Side-chain edits in a minibinder against a Sel1 repeat protein

The target, a Sel1 repeat family protein from Burkholderiaceae: MALDDNIDAVRDLQDSGNHAARLLGYLNIGVLPSRENIAQAQQWLNRATDKLEPVLKEAEADRASQRFQPGPRG

The starting design, a 74-residue minibinder: MSPEEFDRLIEDGVRFARRLKRAGRPLTIREVIELTRTALGILDEWLITGKERIPGSRRDRKIIEFLELFAALL

Computed backbone of the complex, before any changes:
């Protein structure tokens, strides 16, 4: 069975963030990251964003509706 | 991108990361995505336009500051 999309997306986001932090650490010691390593982190971020964007948009829309909802008058 | 655009990318990243650190709350998923995308954008541009690193330059210090903030936030 395929893993749930949310689990995959969180994993991709975590992998992207950890990899980006490691690559930035290479700059501290004067080592240039490879294009492939940067592209891998970009791919994880893009995939996570694609899976999470609809969920995030729905949550933001719900939050806006709650903020706009005055007390029950209707 | 132009050197001015690169400096703006870095400066916007530092400003954003500083704001998040001052807020002191857990990051939202969108904030993690945005920080990670900024980190990868800086890395990507550095690989393309500047293999030359001038230690102690203003740009260098700002990239290092972003790295420290990014690691502390994630």
């Amino acid at each position: 069975m395929a893993l749930d999309d949310n689990i995959d997306a969180v994993r991709d986001l975590q992998d992207s963030g950890n990899h980006a932090a490691r690559l930035l650490g290479y700059l501290n010691i004067g080592v240039l990251p490879s294009r492939e390593n940067i592209a891998q982190a970009q791919q994880w971020l893009n995939r996570a964003t694609d899976k999470l964007e609809p969920v995030l948009k729905e949550a933001e829309a719900d939050r806006a509706s709650q903020r706009f909802q005055p007390g029950p008058r209707g | 991108m132009s050197p001015e655009e690169f400096d703006r990318l870095i400066e916007d990243g530092v400003r954003f990361a500083r704001r998040l650190k001052r807020a002191g709350r857990p990051l939202t998923i969108r904030e993690v995505i945005e920080l990670t995308r900024t980190a990868l954008g800086i890395l990507d541009e550095w690989l393309i336009t500047g293999k030359e690193r001038i230690p102690g330059s203003r740009r260098d210090r700002k990239i290092i500051e972003f790295l420290e903030l990014f690691a502390a936030l994630l």

The site was a largely helical, nonpolar surface with an acidic end. The binder's second helix ran from target Glu53, Leu56 and Glu60, past Leu13 and Leu45, to Leu27 and Ile38. Its third helix covered the target from Gly17 to Asn28. All structures and binding outcomes here were computed by structure prediction, and none was measured. Each edit was made to the binder in the current lead, the best design up to that point, and judged against it.

With p.Phe66Trp, predicted binding was reduced. Binder Phe66, on the third helix, had rested against target Leu24, and the tryptophan design could not be placed reliably on the target. The larger ring may have been a poor fit beside that leucine. Phenylalanine stayed.

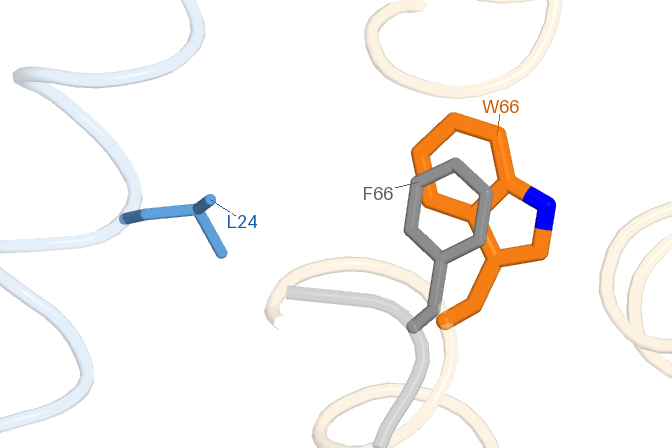
The p.Phe66Trp edit beside target Leu24, with the old side chain gray, the new one orange and the target residue blue. Here and below, any dashes link polar atoms that lie close in one sampled model; the discussion ignores those that don't recur across predictions.

The p.Arg37Ser design was predicted to bind worse than the current lead. From the second helix, binder Arg37 had lain against target Leu45 and hydrogen-bonded to Asn46 and Thr49. Serine was probably too short to do the same, although no dependable model of the complex emerged to show this. Arginine was retained.

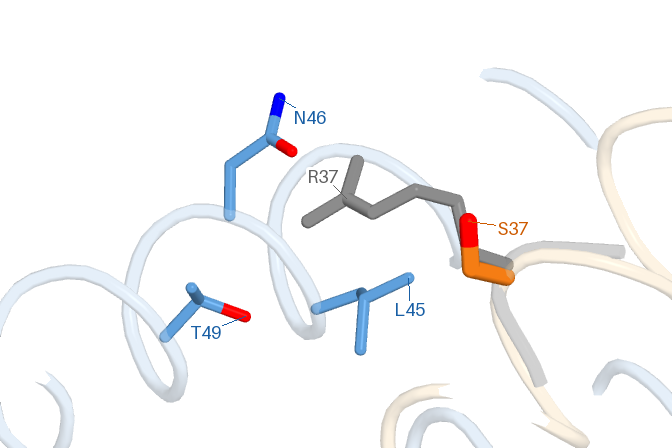
The p.Arg37Ser edit with target Leu45, Asn46 and Thr49.

After p.Ile29Phe, predicted binding was essentially unchanged. Binder Ile29, on the second helix, touched target Leu56, and phenylalanine kept that contact while also reaching target Val10. The position seemed to have room for a larger hydrophobic group without profiting from it, and the edit was not adopted.

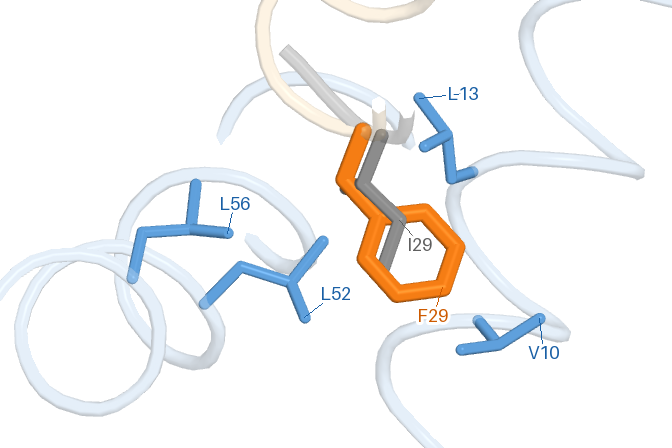
The p.Ile29Phe edit among target Val10, Leu13, Leu52 and Leu56.

Predicted affinity was far lower with p.Asp44Val. Binder Asp44, on the second helix, only grazed target Ile38 and Gln42, yet the valine design had no convincing bound arrangement. Such slight contacts did not explain the loss. Removing a charge, or putting a beta-branched residue in the helix, may have contributed. Aspartate stayed.

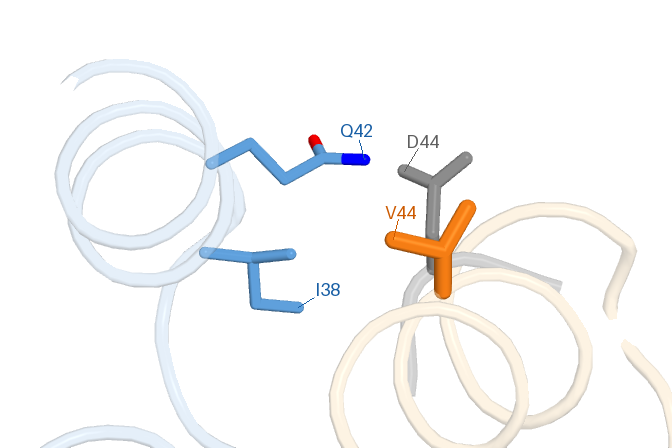
The p.Asp44Val edit near target Ile38 and Gln42.

The p.Leu67Ser design was predicted to bind far better and became the current lead. On the third helix, binder Leu67 had pressed against target Leu24, Gly25 and Asn28. Serine touched only Leu24, and binder Ala39 now met that leucine too. A plausible reading was that the bulky side chain had crowded the target helix, while a small one let the binder settle against it.

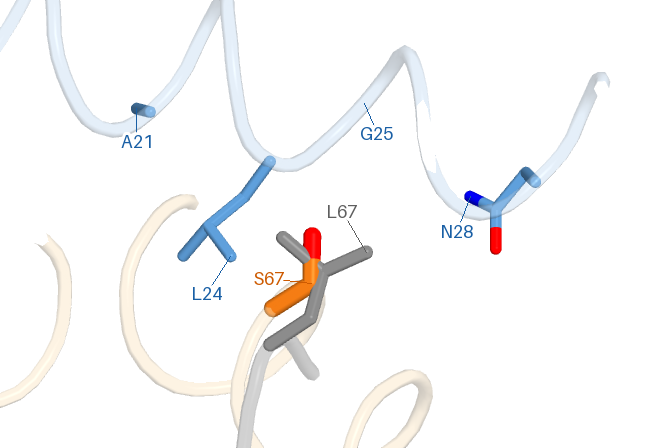
The p.Leu67Ser edit facing target Ala21, Leu24, Gly25 and Asn28.

Adding p.Gly50Ala improved predicted binding, and this design, with Ser67 and Ala50, became the current lead. Binder Gly50, at the end of the second helix, had lacked a consistent partner, whereas alanine's methyl group met Leu32 in a target loop. Binder Leu43, Trp46 and Ile64 gained contacts with target Ala20, Pro33 and Leu27, respectively, while binder Ala39 left target Leu24 and binder Leu74 left target Asn18. The new packing and alanine's greater preference for helices could both have helped.

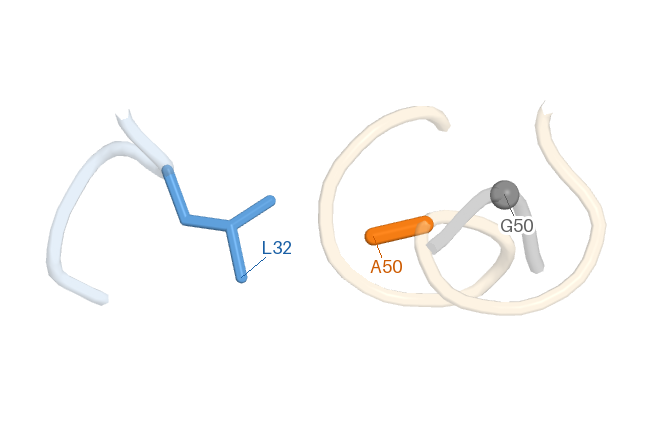
The p.Gly50Ala edit next to target Leu32.

With p.Ser67Leu, predicted binding was sharply reduced. Binder Ser67 had sat against target Leu24, and restoring leucine left the binder without a trustworthy placement. This supported the idea that leucine was too bulky here, whether or not the binder carried Ala50. Serine was kept.

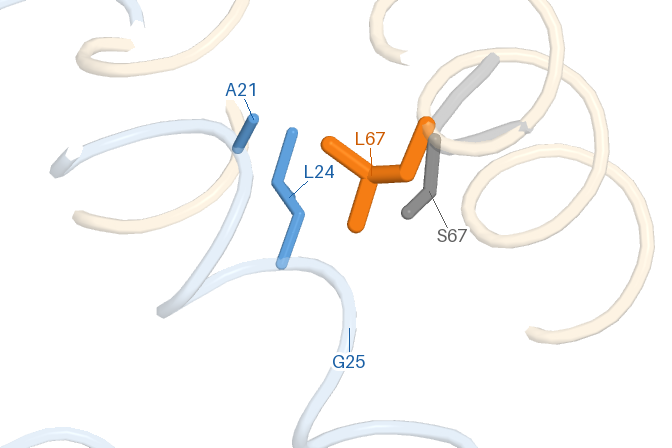
The p.Ser67Leu edit, laid onto the earlier design's pose, with target Ala21, Leu24 and Gly25.

The p.Ile64Lys design scored about level with the current lead and did not replace it. Binder Ile64, on the third helix, touched target Leu27 and Asn28, while lysine held only Leu27. The hydrocarbon stem of lysine could presumably stand in for isoleucine, leaving its charged tip in water.

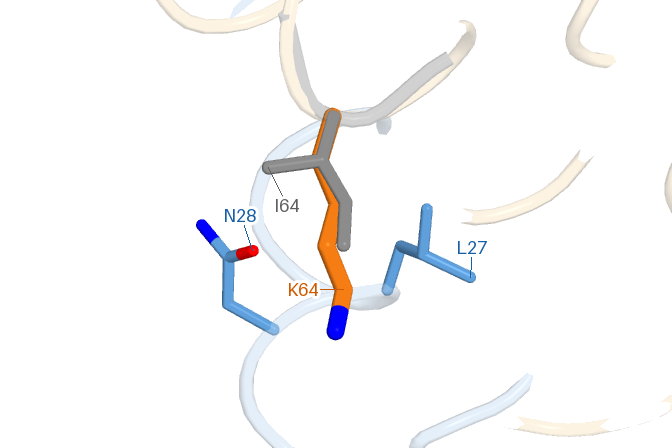
The p.Ile64Lys edit beside target Leu27 and Asn28.

Predicted affinity hardly moved with p.Asp60Gln, so the current lead stood. At this third-helix position, aspartate and glutamine alike merely brushed target Leu27. Binder Leu43 gained packing against that leucine, while binder Arg30, Trp46 and Arg53 lost packing against target Glu60, Pro33 and Leu27, respectively. The negative charge at binder position 60 appeared dispensable.

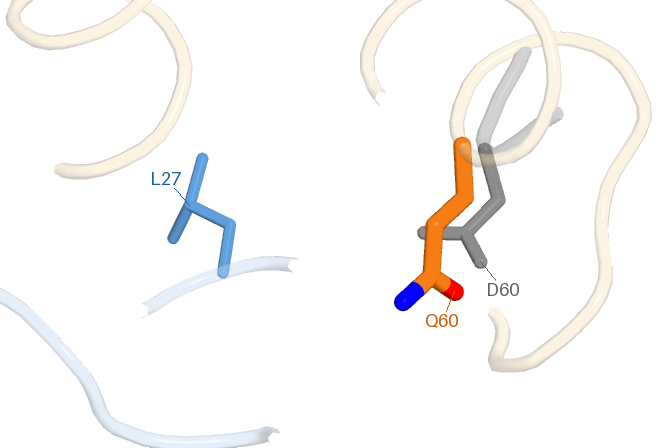
The p.Asp60Gln edit near target Leu27.

The p.Leu40Trp design was predicted to bind far worse and was dropped. Binder Leu40, midway along the second helix, nestled among target Ala20, Ala41, Gln42 and Leu45. Tryptophan gave up Leu45, reached target His19, Leu23 and Ile38, and hydrogen-bonded to target Ser16. Binder Arg37 also gained a hydrogen bond to target Thr49. However, binder Leu43 lost target Pro33 and Ile38, and binder Ile63 lost target Leu27. The large ring seemed to make its contacts at the expense of the surrounding fit.

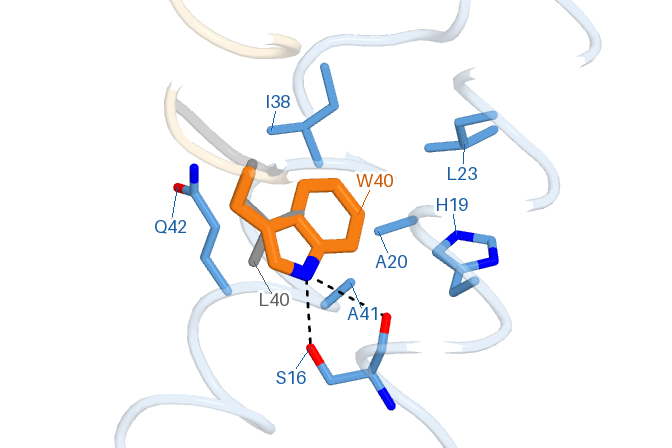
The p.Leu40Trp edit among target Ser16, His19, Ala20, Leu23, Ile38, Ala41 and Gln42.

The edit p.Asp60Glu left predicted binding about the same and was not carried forward. Longer by one methylene, glutamate lay against target Leu27, which binder Asp60 had only skimmed, while binder Arg53 lost its packing there. As with glutamine, the extra length brought no evident benefit.

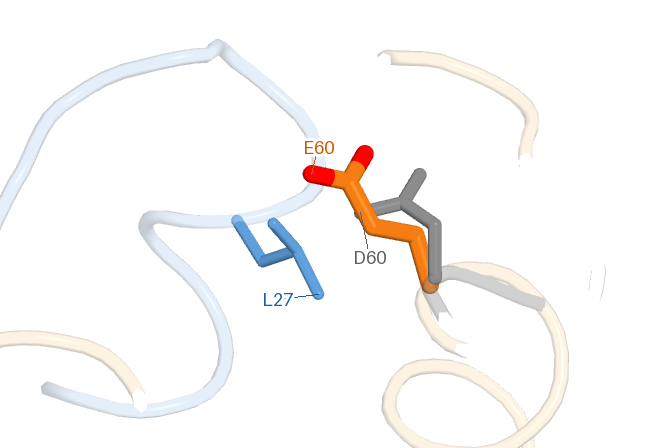
The p.Asp60Glu edit beside target Leu27.

With p.Arg30Tyr, predicted affinity was much lower. Binder Arg30, early in the second helix, formed salt bridges with target Glu53 and Glu60 and leaned against Leu56 and Glu60. Tyrosine kept just a glancing contact with Leu56. A neutral ring could not pair with those carboxylates as arginine had, which probably accounted for the loss. Arginine stayed.

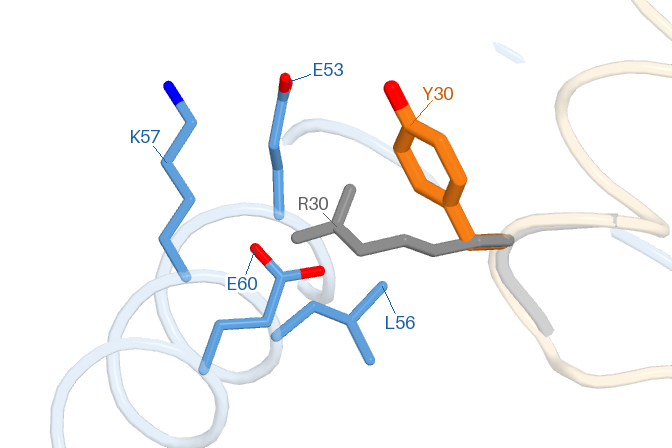
The p.Arg30Tyr edit with target Glu53, Leu56, Lys57 and Glu60.

Predicted binding was much the same after p.Ile33Leu, and the current lead was retained. Both isomers reached from the second helix to target Leu13, although binder Arg30 lost its packing against target Glu60 in the leucine design. Where this hydrophobic side chain branched apparently mattered little.

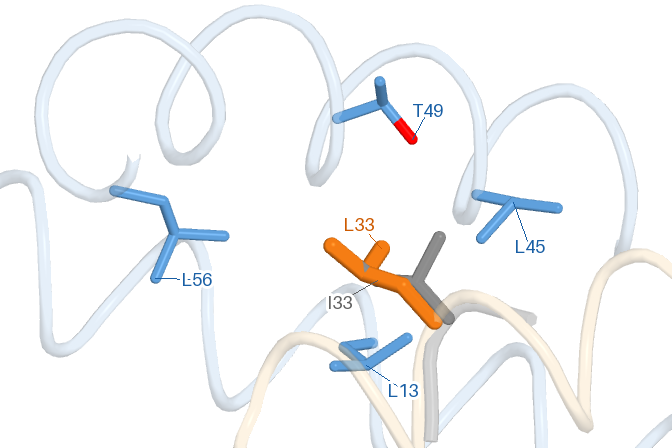
The p.Ile33Leu edit among target Leu13, Leu45, Thr49 and Leu56.

The p.Arg30Glu design scored far below the current lead and was set aside. Glutamate still touched target Leu56, but the salt bridges to target Glu53 and Glu60 were gone, and its negative charge may have been repelled by theirs. Together with the tyrosine result, this suggested that charge pairing was the main contribution of binder Arg30.

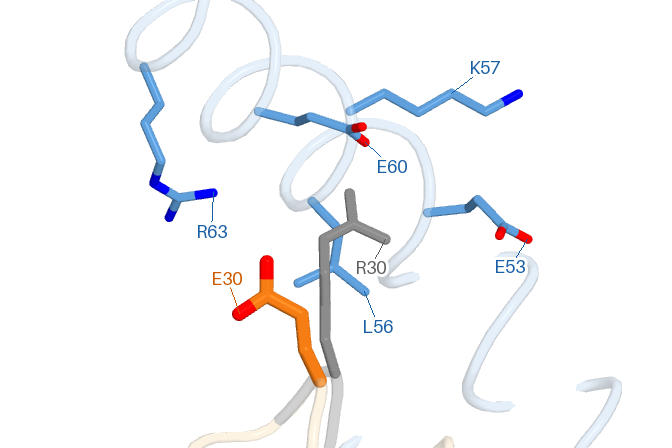
The p.Arg30Glu edit with target Glu53, Leu56, Lys57, Glu60 and Arg63.

After p.Arg53Ala, predicted affinity was effectively unchanged. From a binder loop, Arg53 had lain against target Leu27 and hydrogen-bonded to its backbone. Alanine made no lasting contact, and binder Arg30 also lost packing against target Glu60. A hydrogen bond from a loop may earn little once competition with water and lost flexibility are paid for. The current lead kept its arginine.

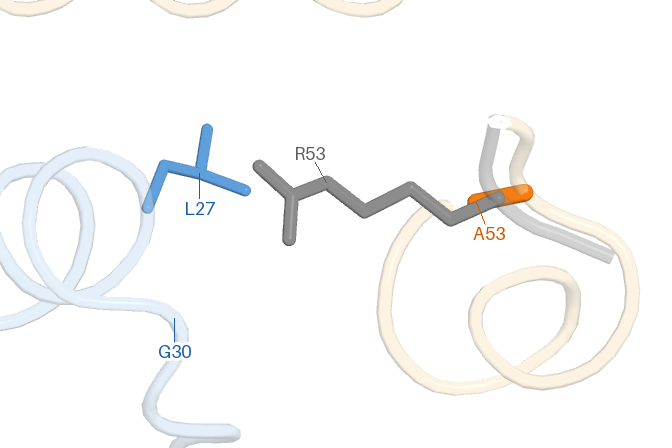
The p.Arg53Ala edit near target Leu27 and Gly30.

Predicted binding was greatly reduced by p.Gly41Pro, so glycine remained. Neither residue consistently touched the target. Elsewhere, binder Thr36 lost target Gly17 and binder Leu40 lost target Ala20, while target Leu24 gained a backbone hydrogen bond from binder Ser67 and packing from binder Phe70. Proline lacks the amide hydrogen that a helix relies on, so it probably distorted the second helix and shifted the binding face.

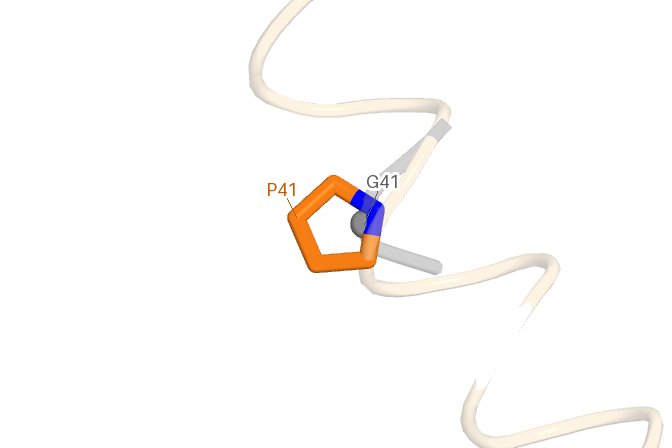
The p.Gly41Pro edit, with no target residue close enough to be drawn.

The p.Trp46Ser design was predicted to bind better and became the current lead. Binder Trp46, late in the second helix, had touched target Leu27 and Pro33, and serine retained only Leu27. Binder Ser67 gained a hydrogen bond to target Asn28, while binder Ile63 and Ile64 parted from target Leu27. Removing the large ring may have allowed a more comfortable seating, though the contacts alone did not settle the cause.

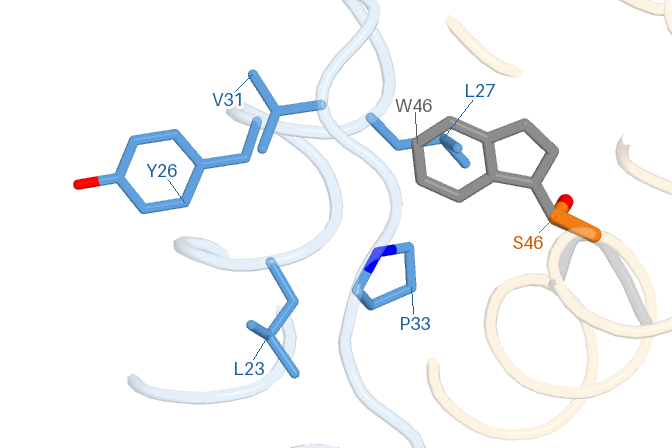
The p.Trp46Ser edit among target Leu23, Tyr26, Leu27, Val31 and Pro33.

With p.Phe70Lys, predicted affinity was far lower, and the edit was discarded. On the third helix, binder Phe70 covered target Gly17, Ala20 and Ala21, small residues that left a shallow nonpolar surface suited to a flat ring. The lysine design yielded no reliable complex. A flexible, charged side chain would probably cover that patch poorly and be costly to bury.

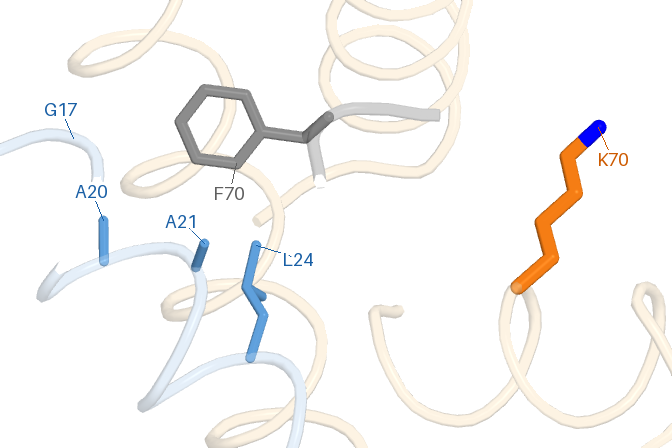
The p.Phe70Lys edit, laid onto the earlier design's pose, with target Gly17, Ala20, Ala21 and Leu24.

The best design overall carried p.Trp46Ser/p.Gly50Ala/p.Leu67Ser. It was predicted to bind far better than the starting design, and its interface was modelled with confidence.

Its sequence: MSPEEFDRLIEDGVRFARRLKRAGRPLTIREVIELTRTALGILDESLITAKERIPGSRRDRKIIEFSELFAALL

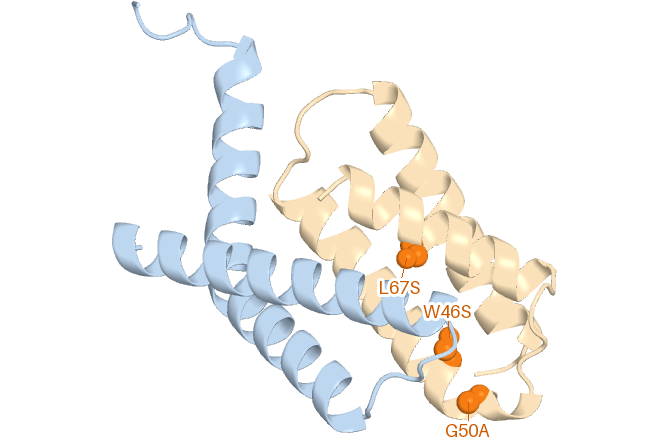
The whole final complex, with the target pale blue, the binder pale orange and the side chains that differ from the start as orange spheres.

Against this target, the predictions favored a closely fitted hydrophobic face with a positive charge at one end. Binder position 30 did best with arginine, opposite target Glu53 and Glu60. Position 40 favored leucine between target Ala20 and Leu45, and positions 66 and 70 favored phenylalanine, against target Leu24 and the glycine and alanine patch, respectively. Binder Val32, Thr36, Leu43, Leu47 and Leu74 also lined the interface but were never varied.

Around target Leu24 to Leu32, the predictions favored small side chains at several binder positions: serine at 67 above all, serine at 46, and alanine over glycine at 50. Binder positions 29 and 33 accepted the other hydrophobic residues tried, and 53, 60 and 64 tolerated changes of charge. Binder Arg37 and Asp44 were preferred to their replacements, although neither was a main contact in the final model.

The changes to avoid, as predicted, were tryptophan at binder position 40 or 66, leucine at 67, loss of the positive charge at 30, lysine at 70 and proline within the second helix. Overall, a side chain's fit to the available space and charge was a better guide to predicted binding than how much of the target it touched.